# Reviewing an antibody on a helix end and its following loop

The binder, an antibody heavy and light chain pair, covers the end of a helix and the loop that follows it on the target, a DksA C4-type domain-containing protein from Bacillaceae. This surface mixes greasy side chains with a few charged ones, then gives way to a loop rich in exposed backbone. The structures and the effects on binding described here are all computed, and no experiment has yet tested them.

Target sequence: MYESIRHELLVMRDELKQSLYRNTASTNPQVRQYIQDDLDDVERALLKLEIGVFGVDESTGAQIPYHKLSALPTARTEEEIMYH

Starting binder, heavy then light chain: VH: EVQLVESGAEVKKPGASVKVSCKASGYTFTSSFIHWVRQAPGQRLEWMGWISPDSGQTKYSQKFQDRVTITRDTSASTAYMELSSLRSEDTAIYYCARLLVRLSRSPSNTLSLRLDYWGQGTLVTVSS VL: QSALTQPASVSGSPGQSITISCTGTSSNIGKYNFVSWFQQHPGKAPKLMLYDVSTRPSGVSSRFSGSKSGNTASLTISGLQAEDEADYYCSSLAGNLGLVFGGGTKLTVL

The two are predicted to dock like this:
């Protein structure tokens, strides 16, 4: 079950959309691109949840462990995940 | 080379069960979903369900969820579909197919889904 | 459970182009870009011709192309050849990796 992760991703999406809206023509294009990249990552994770492939490592096809996914829900591969 | 090889044809009586196997080779079995799709004579393809061989998680079509069970044996790289309470209208060819999930490089970061490899099909005949 | 709607049959002459339509709903074709097309010759398993609406797998002729507008996807075959005579099925994602298929279209090459 990924309900907690899904909720977190929905909040992140809404915050990133608002940030992109506030950072229109007066914002450095590189900063806008960084915000858009983060939004794309969140949207991809949400799509994976919706279609049933969330947590699949995109390089190996293996399932990423839950505790790693909860740390970085937008991760594309297990290797991208860093611990504190 | 990727191959999905299904078990041989089956003849069953109404009320029996059938279990079709699908042995995968040429790729890492746990890295892709296996879907089951059937086709009655002269009819459309009909989705039955899928399994993630890594987790064992399944989803079933609403039509079949009371009668179908999909399982796997990771050590044998084999998926199975069992259909119970057979009726004459269950006479069909039963296919397994691999669903590949990957990231498309263009346009950047989009998901790609494809049923790229199919088993040869297993004819199940249900006759009274 | 919704099925995708395809014409029962289409026909064309060698060298012509033909288009097969596949109409779904806002819950499948209209929502996702996960439309596939399969070619099936008699007695054979389906063969993937297009996925993700318009992408050809390796080894599939560039004569096969796909598009989508709203709730309708289309397969176009240009330069028709005798070996193109087959049944064609569309499919779409319907949520939770569930799939929905069209009823199939018999293509006759005259």
């Amino acid at each position: 079950m990924y309900e907690s992760i899904r909720h977190e991703l929905l909040v992140m999406r809404d915050e990133l959309k608002q940030s992109l809206y506030r950072n229109t023509a007066s914002t450095n294009p590189q900063v806008r691109q960084y915000i858009q990249d983060d939004l794309d990552d969140v949207e991809r994770a949400l799509l994976k949840l919706e279609i049933g492939v969330f947590g699949v490592d995109e390089s190996t096809g293996a399932q990423i462990p839950y505790h790693k996914l909860s740390a970085l829900p937008t991760a594309r591969t297990e290797e991208e995940i860093m611990y504190h | 080379e990727v191959q999905l090889v299904e078990s041989g044809a089956e003849v069953k009586k109404p009320g029996a069960s059938v279990k079709v196997s699908c042995k995968a080779s040429g790729y890492t079995f746990t890295s892709s979903f296996i879907h089951w799709v059937r086709q009655a004579p002269g009819q459309r393809l009909e989705w039955m369900g899928w399994i993630s061989p890594d987790s064992g998680q399944t989803k079933y079509s609403q039509k079949f969820q009371d009668r179908v069970t999909i399982t796997r044996d990771t050590s044998a790289s084999t998926a199975y579909m069992e259909l119970s309470s057979l009726r004459s209208e269950d006479t069909a060819i039963y296919y397994c197919a691999r669903l590949l999930v990957r990231l498309s490089r263009s346009p950047s970061n989009t998901l790609s889904l494809r049923l790229d490899y199919w088993g040869q099909g297993t004819l199940v005949t249900v006759s009274s | 459970q919704s099925a995708l709607t395809q014409p029962a049959s289409v026909s064309g002459s060698p060298g012509q182009s033909i288009t097969i339509s596949c109409t779904g709903t806002s819950s499948n074709i209209g929502k996702y870009n996960f439309v596939s097309w399969f070619q099936q010759h008699p007695g054979k398993a389906p063969k993937l011709m297009l996925y993700d609406v318009s992408t050809r797998p390796s080894g599939v002729s560039s004569r096969f192309s796909g598009s989508k507008s709203g709730n309708t996807a289309s397969l176009t075959i240009s330069g028709l050849q005798a070996e193109d005579e087959a049944d064609y099925y569309c499919s779409s994602l319907a949520g939770n990796l569930g799939l929905v298929f069209g009823g199939g279209t018999k293509l006759t090459v005259l």

Residues are numbered sequentially along each chain. At the outset, light Lys31 and Tyr32 meet target Glu50, while light Phe34 and Leu93 rest on target Ile51. Heavy Leu111 covers target Leu47 and Lys48, heavy Phe33 and Val101 lie on target Val53, and heavy Ser31 touches target Gly61. The starting design is the first incumbent; a step that improves on it replaces it.

## Step 1: heavy L111N and light Y32R

The variant with heavy L111N and light Y32R is predicted to bind less strongly than the incumbent, so neither replacement is kept. Heavy Leu111, in CDR-H3, covers target Leu47 and Lys48; light Tyr32, in CDR-L1, touches target Leu47, Glu50 and Ile51 and hydrogen-bonds to Glu50. The model places neither new side chain reliably. Trading two greasy contact surfaces for polar or charged groups may be the problem, but the pair cannot be separated.

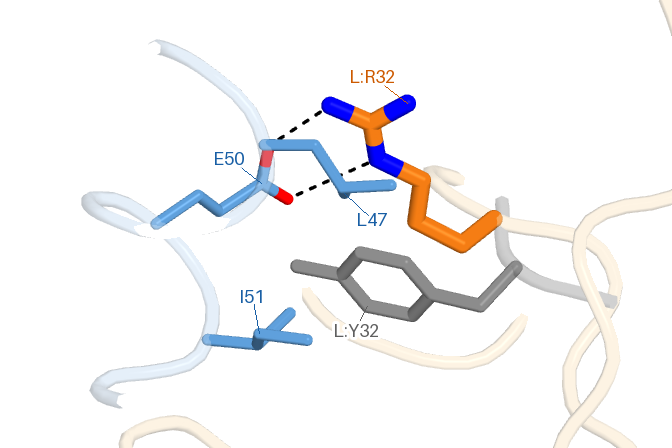
Light Y32R near target Leu47, Glu50 and Ile51; old side chain gray, new one orange, target residues blue. These views use one predicted model apiece and draw its polar contacts as dashes; the text counts only contacts that most of the models share.

## Step 2: heavy S31N and light N96T

Heavy S31N with light N96T — predicted call: much better. Both carry forward. In CDR-H1, heavy Ser31 touches only target Gly61, whereas Asn31 reaches Thr60, Gly61 and Ala62 and hydrogen-bonds to the backbone of Thr60. In CDR-L3, light Asn96 gives up a backbone-to-backbone hydrogen bond with target Glu50, and Thr96 rests on Ile51 instead. Asparagine's longer polar side chain plausibly suits the exposed loop backbone, though the gain belongs to the pair.

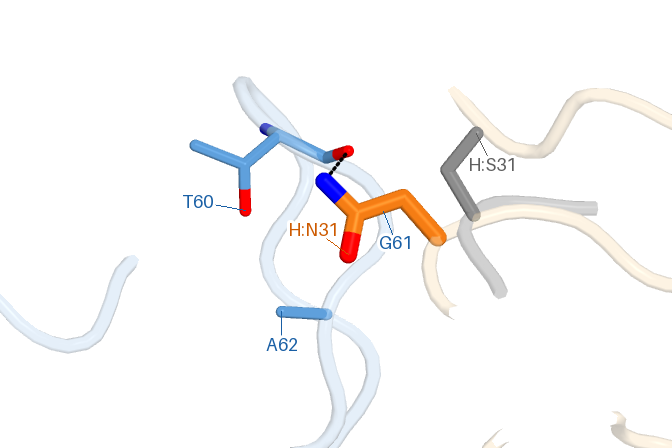
Heavy S31N near target Thr60, Gly61 and Ala62.

## Step 3: heavy N31M and heavy T110D

The way I see it, heavy N31M with heavy T110D is a predicted loss for binding, and the incumbent stays. Met31 still touches target Thr60 and Gly61 but loses the hydrogen bond to Thr60 and the contact with Ala62. In CDR-H3, Asp110 gains a salt bridge with target Arg44 and a backbone hydrogen bond to Arg76, where Thr110 made only marginal contact. Methionine cannot replace asparagine's hydrogen bond, which may contribute; the new charge pairing evidently does not rescue the pair.

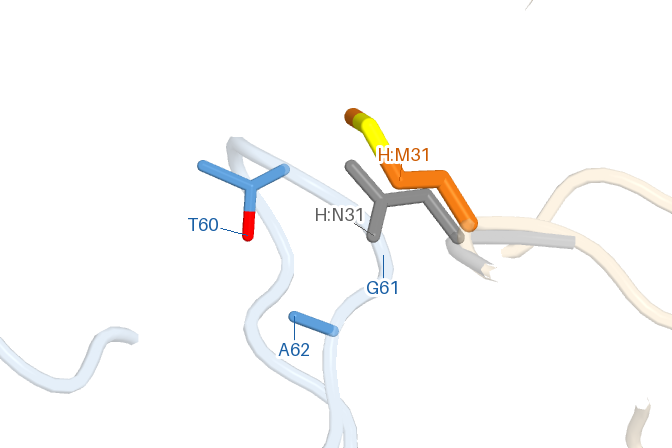
Heavy N31M near target Thr60, Gly61 and Ala62.

## Step 4: heavy L103T and light K31R

The variant with heavy L103T and light K31R showed much improved binding to the target in the predictions, and both replacements join the incumbent. Heavy Leu103, in CDR-H3, lies against target Arg76 and shares a backbone-to-backbone hydrogen bond with Glu58. Thr103 keeps that bond, leaves Arg76, and adds side-chain hydrogen bonds to Arg44 and Glu58. Light Arg31, in CDR-L1, preserves lysine's salt bridge with Glu50. Threonine's hydroxyl probably suits these charged neighbors better than leucine does, but the arginine may also help.

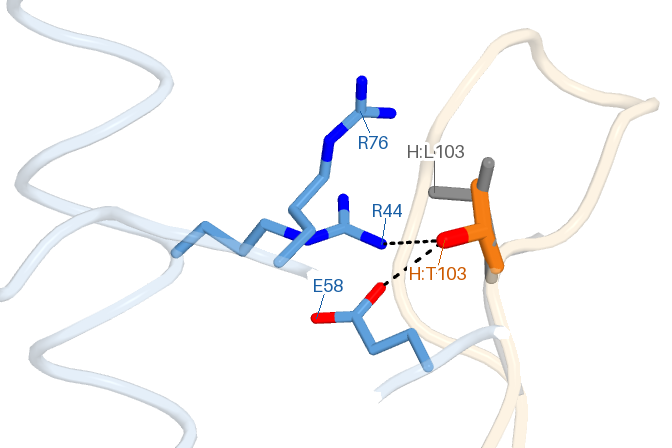
Heavy L103T near target Arg44, Glu58 and Arg76.

## Step 5: light Y32K and light L93I

What light Y32K and light L93I do together, basically, is leave predicted binding as it was. Neither is adopted. Tyr32 gives up its contact with target Leu47, but Lys32 forms a salt bridge with Glu50 and still touches Ile51. In CDR-L3, Leu93 rests on Ile51, while Ile93 holds no lasting contact. The positive charge facing Glu50 may offset some of the lost greasy contact.

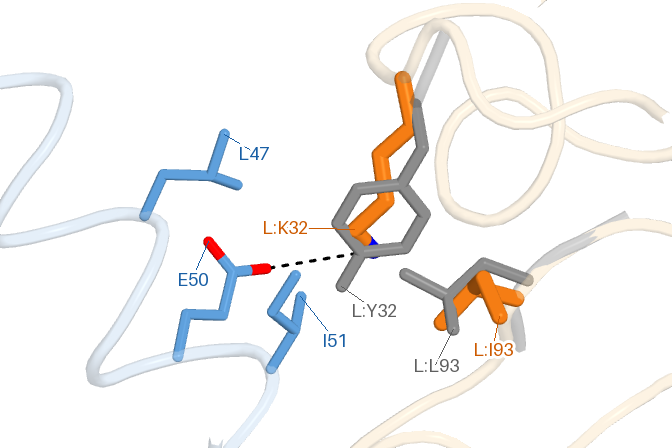
Light Y32K and light L93I near target Leu47, Glu50 and Ile51.

## Step 6: heavy D54E and light F34Y

Carrying heavy D54E and light F34Y, the binder is predicted to bind like the incumbent, which remains in place. Heavy Glu54, in CDR-H2, settles against target Gln63, which Asp54 only grazes. Light Phe34, in CDR-L1, sits on target Leu47 and Ile51; Tyr34 touches both only lightly. Elsewhere, heavy Arg102 gains a hydrogen bond to the backbone of Thr60, while heavy Leu111 loses Leu47. These gains and losses may roughly cancel.

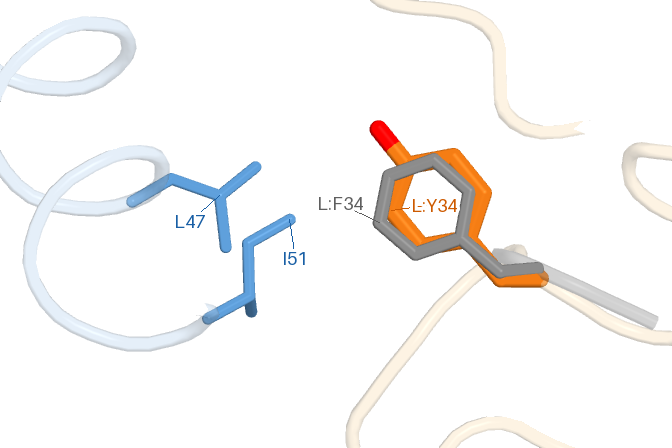
Light F34Y near target Leu47 and Ile51.

## Step 7: heavy N31S and heavy L111V

The variant with heavy N31S and heavy L111V is predicted to bind about as strongly as the incumbent, so Asn31 and Leu111 stay. Ser31 keeps only target Gly61 and loses the hydrogen bond to Thr60. Val111 still covers Lys48 and Glu58 but no longer reaches Leu47, as might be expected of a shorter greasy side chain. Light Thr96 gains a hydrogen bond to the backbone of Glu50, a possible compensation. The Asn31 hydrogen bond therefore does not look decisive by itself.

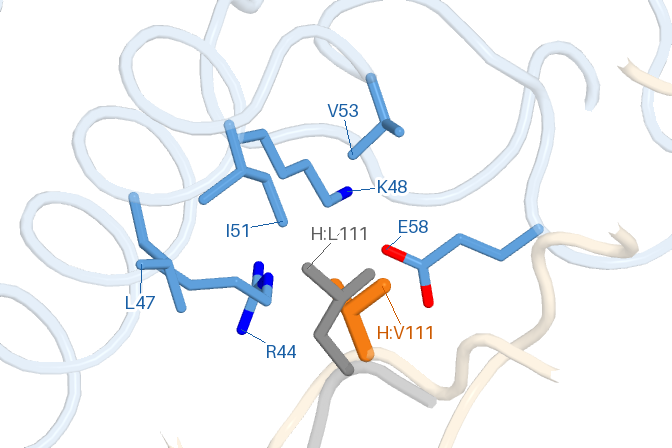
Heavy L111V near target Leu47, Lys48 and Glu58.

## Step 8: heavy S32R and heavy T110P

Heavy S32R with heavy T110P — predicted call: no difference. The incumbent is unchanged. In CDR-H1, Ser32 grazes target Gly61, while Arg32 hydrogen-bonds to the backbone of Thr60. In CDR-H3, Pro110 sits against Arg44 and Leu47, and its backbone hydrogen bond goes to Arg76 rather than Arg44. Meanwhile heavy Phe33 loses Val53 and Val56, and heavy Val101 loses Val53. The new contacts may simply pay for the greasy ones given up.

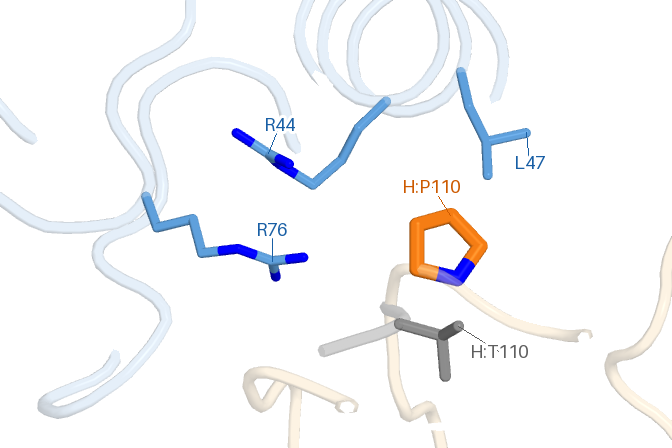
Heavy T110P near target Arg44, Leu47 and Arg76.

## Step 9: heavy R102H and heavy L113D

The way I see it, heavy R102H with heavy L113D is a large predicted loss for binding; both are dropped. In CDR-H3, Arg102 lies along target Ser59 and Leu113 grazes Ile51. Neither replacement has a dependable modelled position, so their new contacts cannot be read. Aspartate brings a negative charge close to greasy Ile51, a plausible handicap, but this step cannot divide the blame.

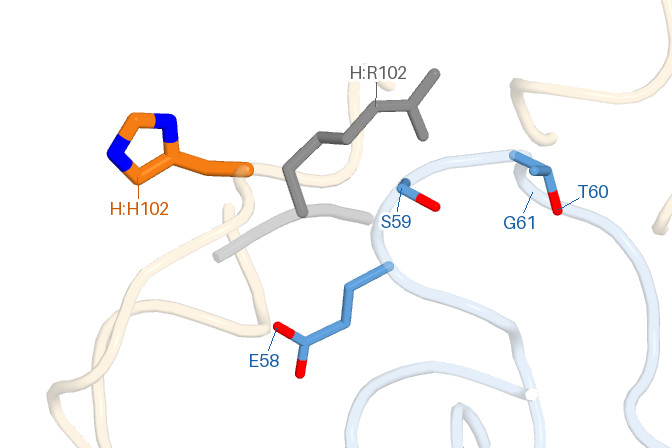
Heavy R102H near target Glu58, Ser59, Thr60 and Gly61.

## Step 10: light R31Y and light L93R

The variant with light R31Y and light L93R showed greatly reduced binding to the target in the predictions, leaving the incumbent as it is. Arg31 holds a salt bridge with target Glu50, and Leu93 rests on Ile51. Neither new side chain is placed with confidence. Tyrosine lacks the positive charge that pairs with Glu50, and arginine puts a charge where a greasy side chain met Ile51; either change, or both, could explain the loss.

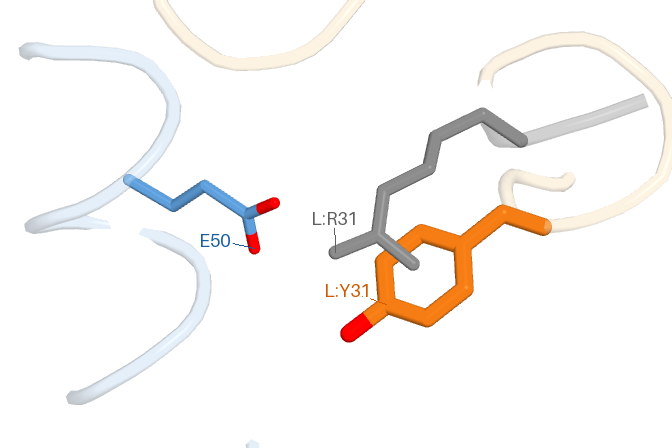
Light R31Y near target Glu50.

## Step 11: heavy N31L and heavy R102H

What heavy N31L and heavy R102H do, basically, is reduce predicted binding, so both are set aside. Leu31 touches target Ser59 and Thr60 but loses Gly61, Ala62 and the hydrogen bond to Thr60. His102 merely grazes Glu58, where Arg102 lay along Ser59. Heavy Thr30 picks up a hydrogen bond to the backbone of Thr60, yet heavy Phe33 and Val101 both lose Val56. Leucine's inability to hydrogen-bond through its side chain may play a part.

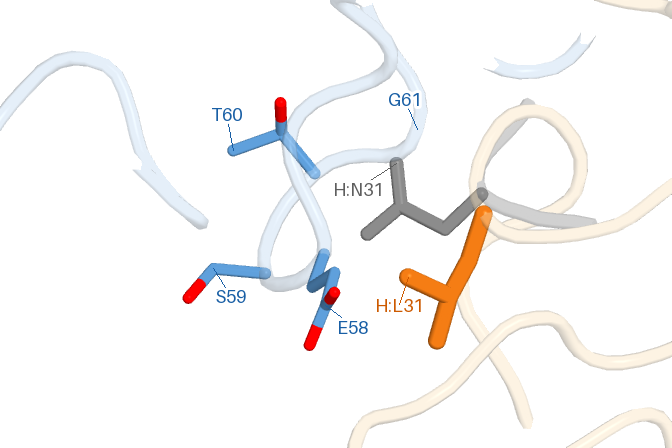
Heavy N31L near target Glu58, Ser59, Thr60 and Gly61, with the old binder laid onto the new pose.

## Step 12: heavy N31S and heavy T103L

Carrying heavy N31S and heavy T103L, the binder is predicted to bind far worse than the incumbent, which holds. Ser31 barely meets target Thr60 and Gly61. Leu103 rests on Glu58 and Arg76 but loses every hydrogen bond Thr103 made to Arg44 and Glu58. Since N31S came without a predicted penalty in Step 7, suspicion leans toward the loss of threonine's polar contacts, although the partner replacement differed there.

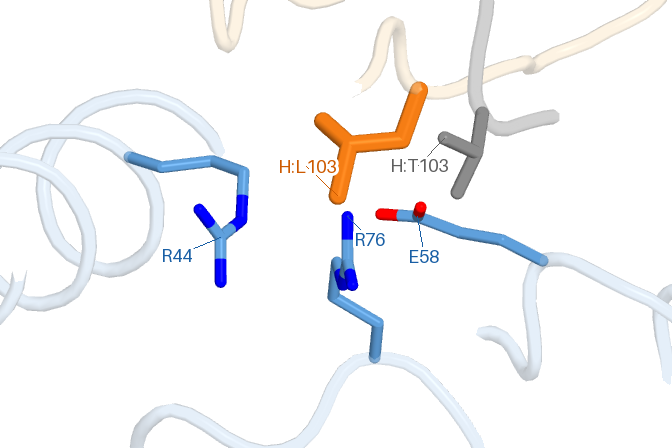
Heavy T103L near target Arg44, Glu58 and Arg76.

## Step 13: light F34V and light T96S

The variant with light F34V and light T96S is predicted to bind far less strongly than the incumbent, and neither change is retained. Val34 loses Phe34's contacts with target Leu47 and Ile51. Ser96 leaves Ile51 too, though it regains a backbone-to-backbone hydrogen bond with Glu50. Both side chains are smaller than those they replace, so lost greasy cover is a reasonable suspect.

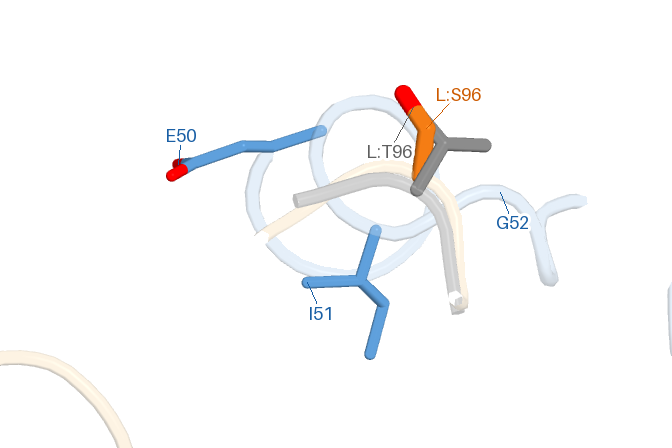
Light T96S near target Glu50, Ile51 and Gly52.

## Step 14: heavy L111M and light L93F

Heavy L111M with light L93F — predicted call: much worse. The incumbent keeps both leucines. Met111 still covers target Leu47 and Lys48 but leaves Glu58, and Phe93 still rests on Ile51. The losses lie mostly next door: light Thr96 leaves Ile51, and light Leu97 loses its backbone-to-backbone hydrogen bond with Ile51 and its contact with Val53. Phenylalanine's extra bulk may disturb these neighbors.

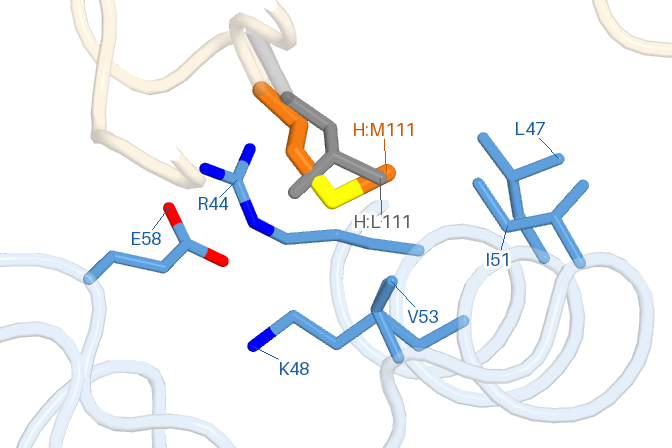
Heavy L111M near target Leu47, Lys48 and Glu58.

## Step 15: heavy V101N and heavy N109E

The way I see it, heavy V101N with heavy N109E is a large predicted loss for binding, and neither goes forward. In CDR-H3, Val101 sits on target Val53 and Val56, which Asn101 only grazes; heavy Phe33 loses both valines as well. Glu109 makes backbone hydrogen bonds to Arg44 and Arg76, one more than Asn109. A polar side chain suits this greasy patch poorly, the likelier source of trouble, though the pair was tried together.

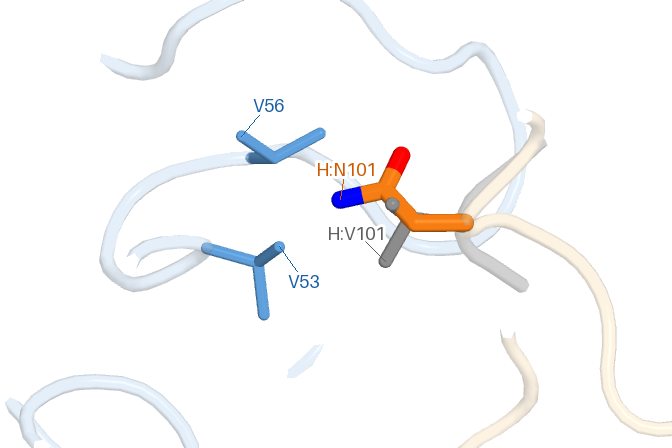
Heavy V101N near target Val53 and Val56.

## Step 16: light T96F and light G98Q

The variant with light T96F and light G98Q showed improved binding to the target in the predictions, and both replacements enter the incumbent. In CDR-L3, Phe96 covers target Ile51 and extends to Gly52, beyond Thr96's reach, and light Leu97 also gains Gly52. Position 98 has no lasting target contact before or after. Phenylalanine's larger greasy surface is a sensible explanation, but a contribution from Gln98 cannot be excluded.

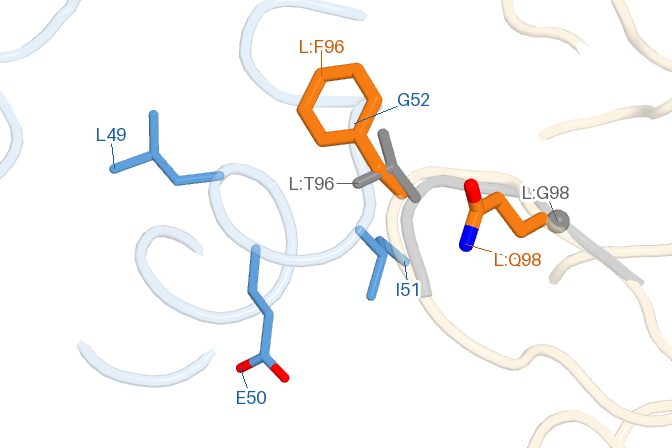
Light T96F and light G98Q near target Leu49, Glu50, Ile51 and Gly52.

## Step 17: heavy N109K and light G95E

What heavy N109K and light G95E do, basically, is leave predicted binding as it was; the incumbent stands. Lys109 only grazes target Arg44 and Arg76, losing Asn109's backbone hydrogen bond to Arg76. Light Glu95 brings a negative charge close to Glu50, normally unfavorable. Yet light Phe96 gains backbone-to-backbone hydrogen bonds with Glu50 and Ile51 while its side chain leaves Ile51. Those new bonds may offset the costs.

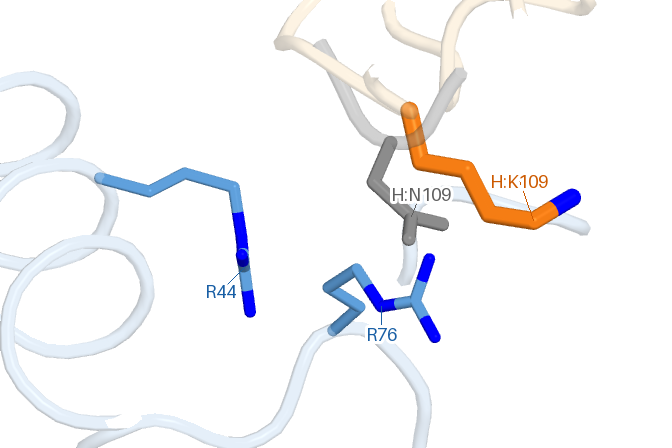
Heavy N109K near target Arg44 and Arg76.

## Step 18: heavy N31K and heavy R102K

Carrying heavy N31K and heavy R102K, the binder is predicted to bind worse than the incumbent, so Asn31 and Arg102 remain. Lys31 still touches target Thr60, Gly61 and Ala62 but loses the hydrogen bond to Thr60. Lys102 hydrogen-bonds to the backbone of Ser59 but gives up Arg102's contacts with Ser59 and Thr60. The contacts explain this only partly, as one hydrogen bond is lost and another gained.

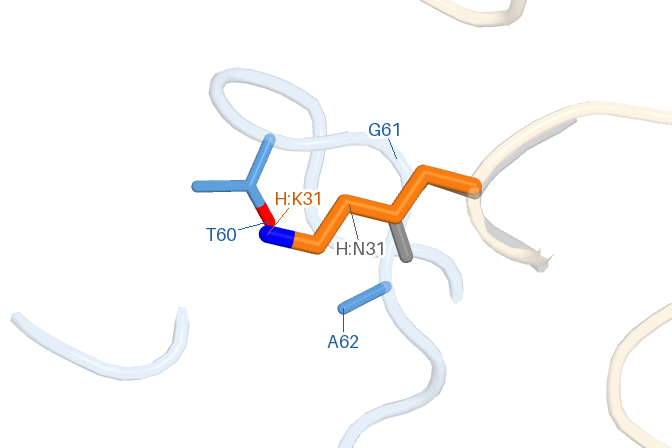
Heavy N31K near target Thr60, Gly61 and Ala62.

## The resulting design

The overall best is the incumbent from Step 16, predicted to bind far better than the starting design. It carries heavy S31N and L103T, and light K31R, N96F and G98Q.

Final binder, heavy then light chain: VH: EVQLVESGAEVKKPGASVKVSCKASGYTFTNSFIHWVRQAPGQRLEWMGWISPDSGQTKYSQKFQDRVTITRDTSASTAYMELSSLRSEDTAIYYCARLLVRTSRSPSNTLSLRLDYWGQGTLVTVSS VL: QSALTQPASVSGSPGQSITISCTGTSSNIGRYNFVSWFQQHPGKAPKLMLYDVSTRPSGVSSRFSGSKSGNTASLTISGLQAEDEADYYCSSLAGFLQLVFGGGTKLTVL

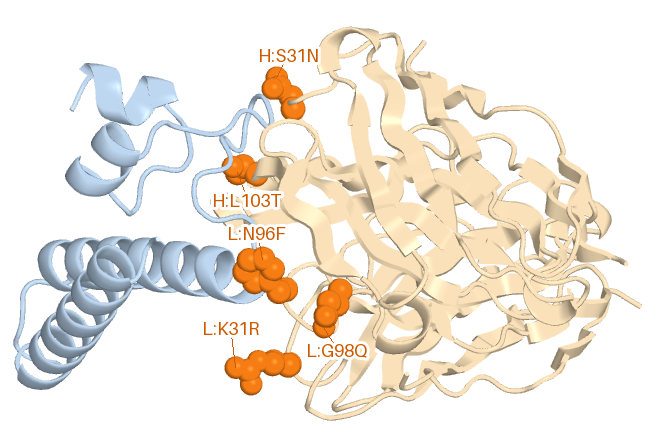
The whole final complex, target pale blue and binder pale orange, with side chains that differ from the start as orange spheres.

## What this target wants from a binder

The predictions favor a greasy center with polar and charged contacts around it. Around target Leu47 and Ile51, they favor keeping an aromatic side chain at light 34 and leucine at light 93. Arginine or phenylalanine at 93 appeared only in pairs with much weaker predicted binding, while isoleucine was tolerated. Light 96 appears to reward a broad greasy side chain such as phenylalanine. Heavy 111 suits leucine, with valine tolerated; asparagine and methionine came with predicted losses.

Target Glu50 calls for positive charge at light 31, while light 32 accepts tyrosine or, in one pairing, lysine. Target Val53 and Val56 want greasy heavy 33 and 101, and a polar residue at 101 is best avoided.

Toward the loop, threonine at heavy 103 is favored for its polar contacts with target Glu58. Small polar residues look best at heavy 31, beside target Thr60 and Gly61: asparagine is the choice, serine was tolerated once, and methionine, leucine and lysine all came with predicted losses. Arginine at heavy 102 is worth keeping, since histidine and lysine never appeared without a predicted loss.

Every step changed two positions, so these preferences are leads rather than isolated effects. Testing the replacements singly would sharpen them most.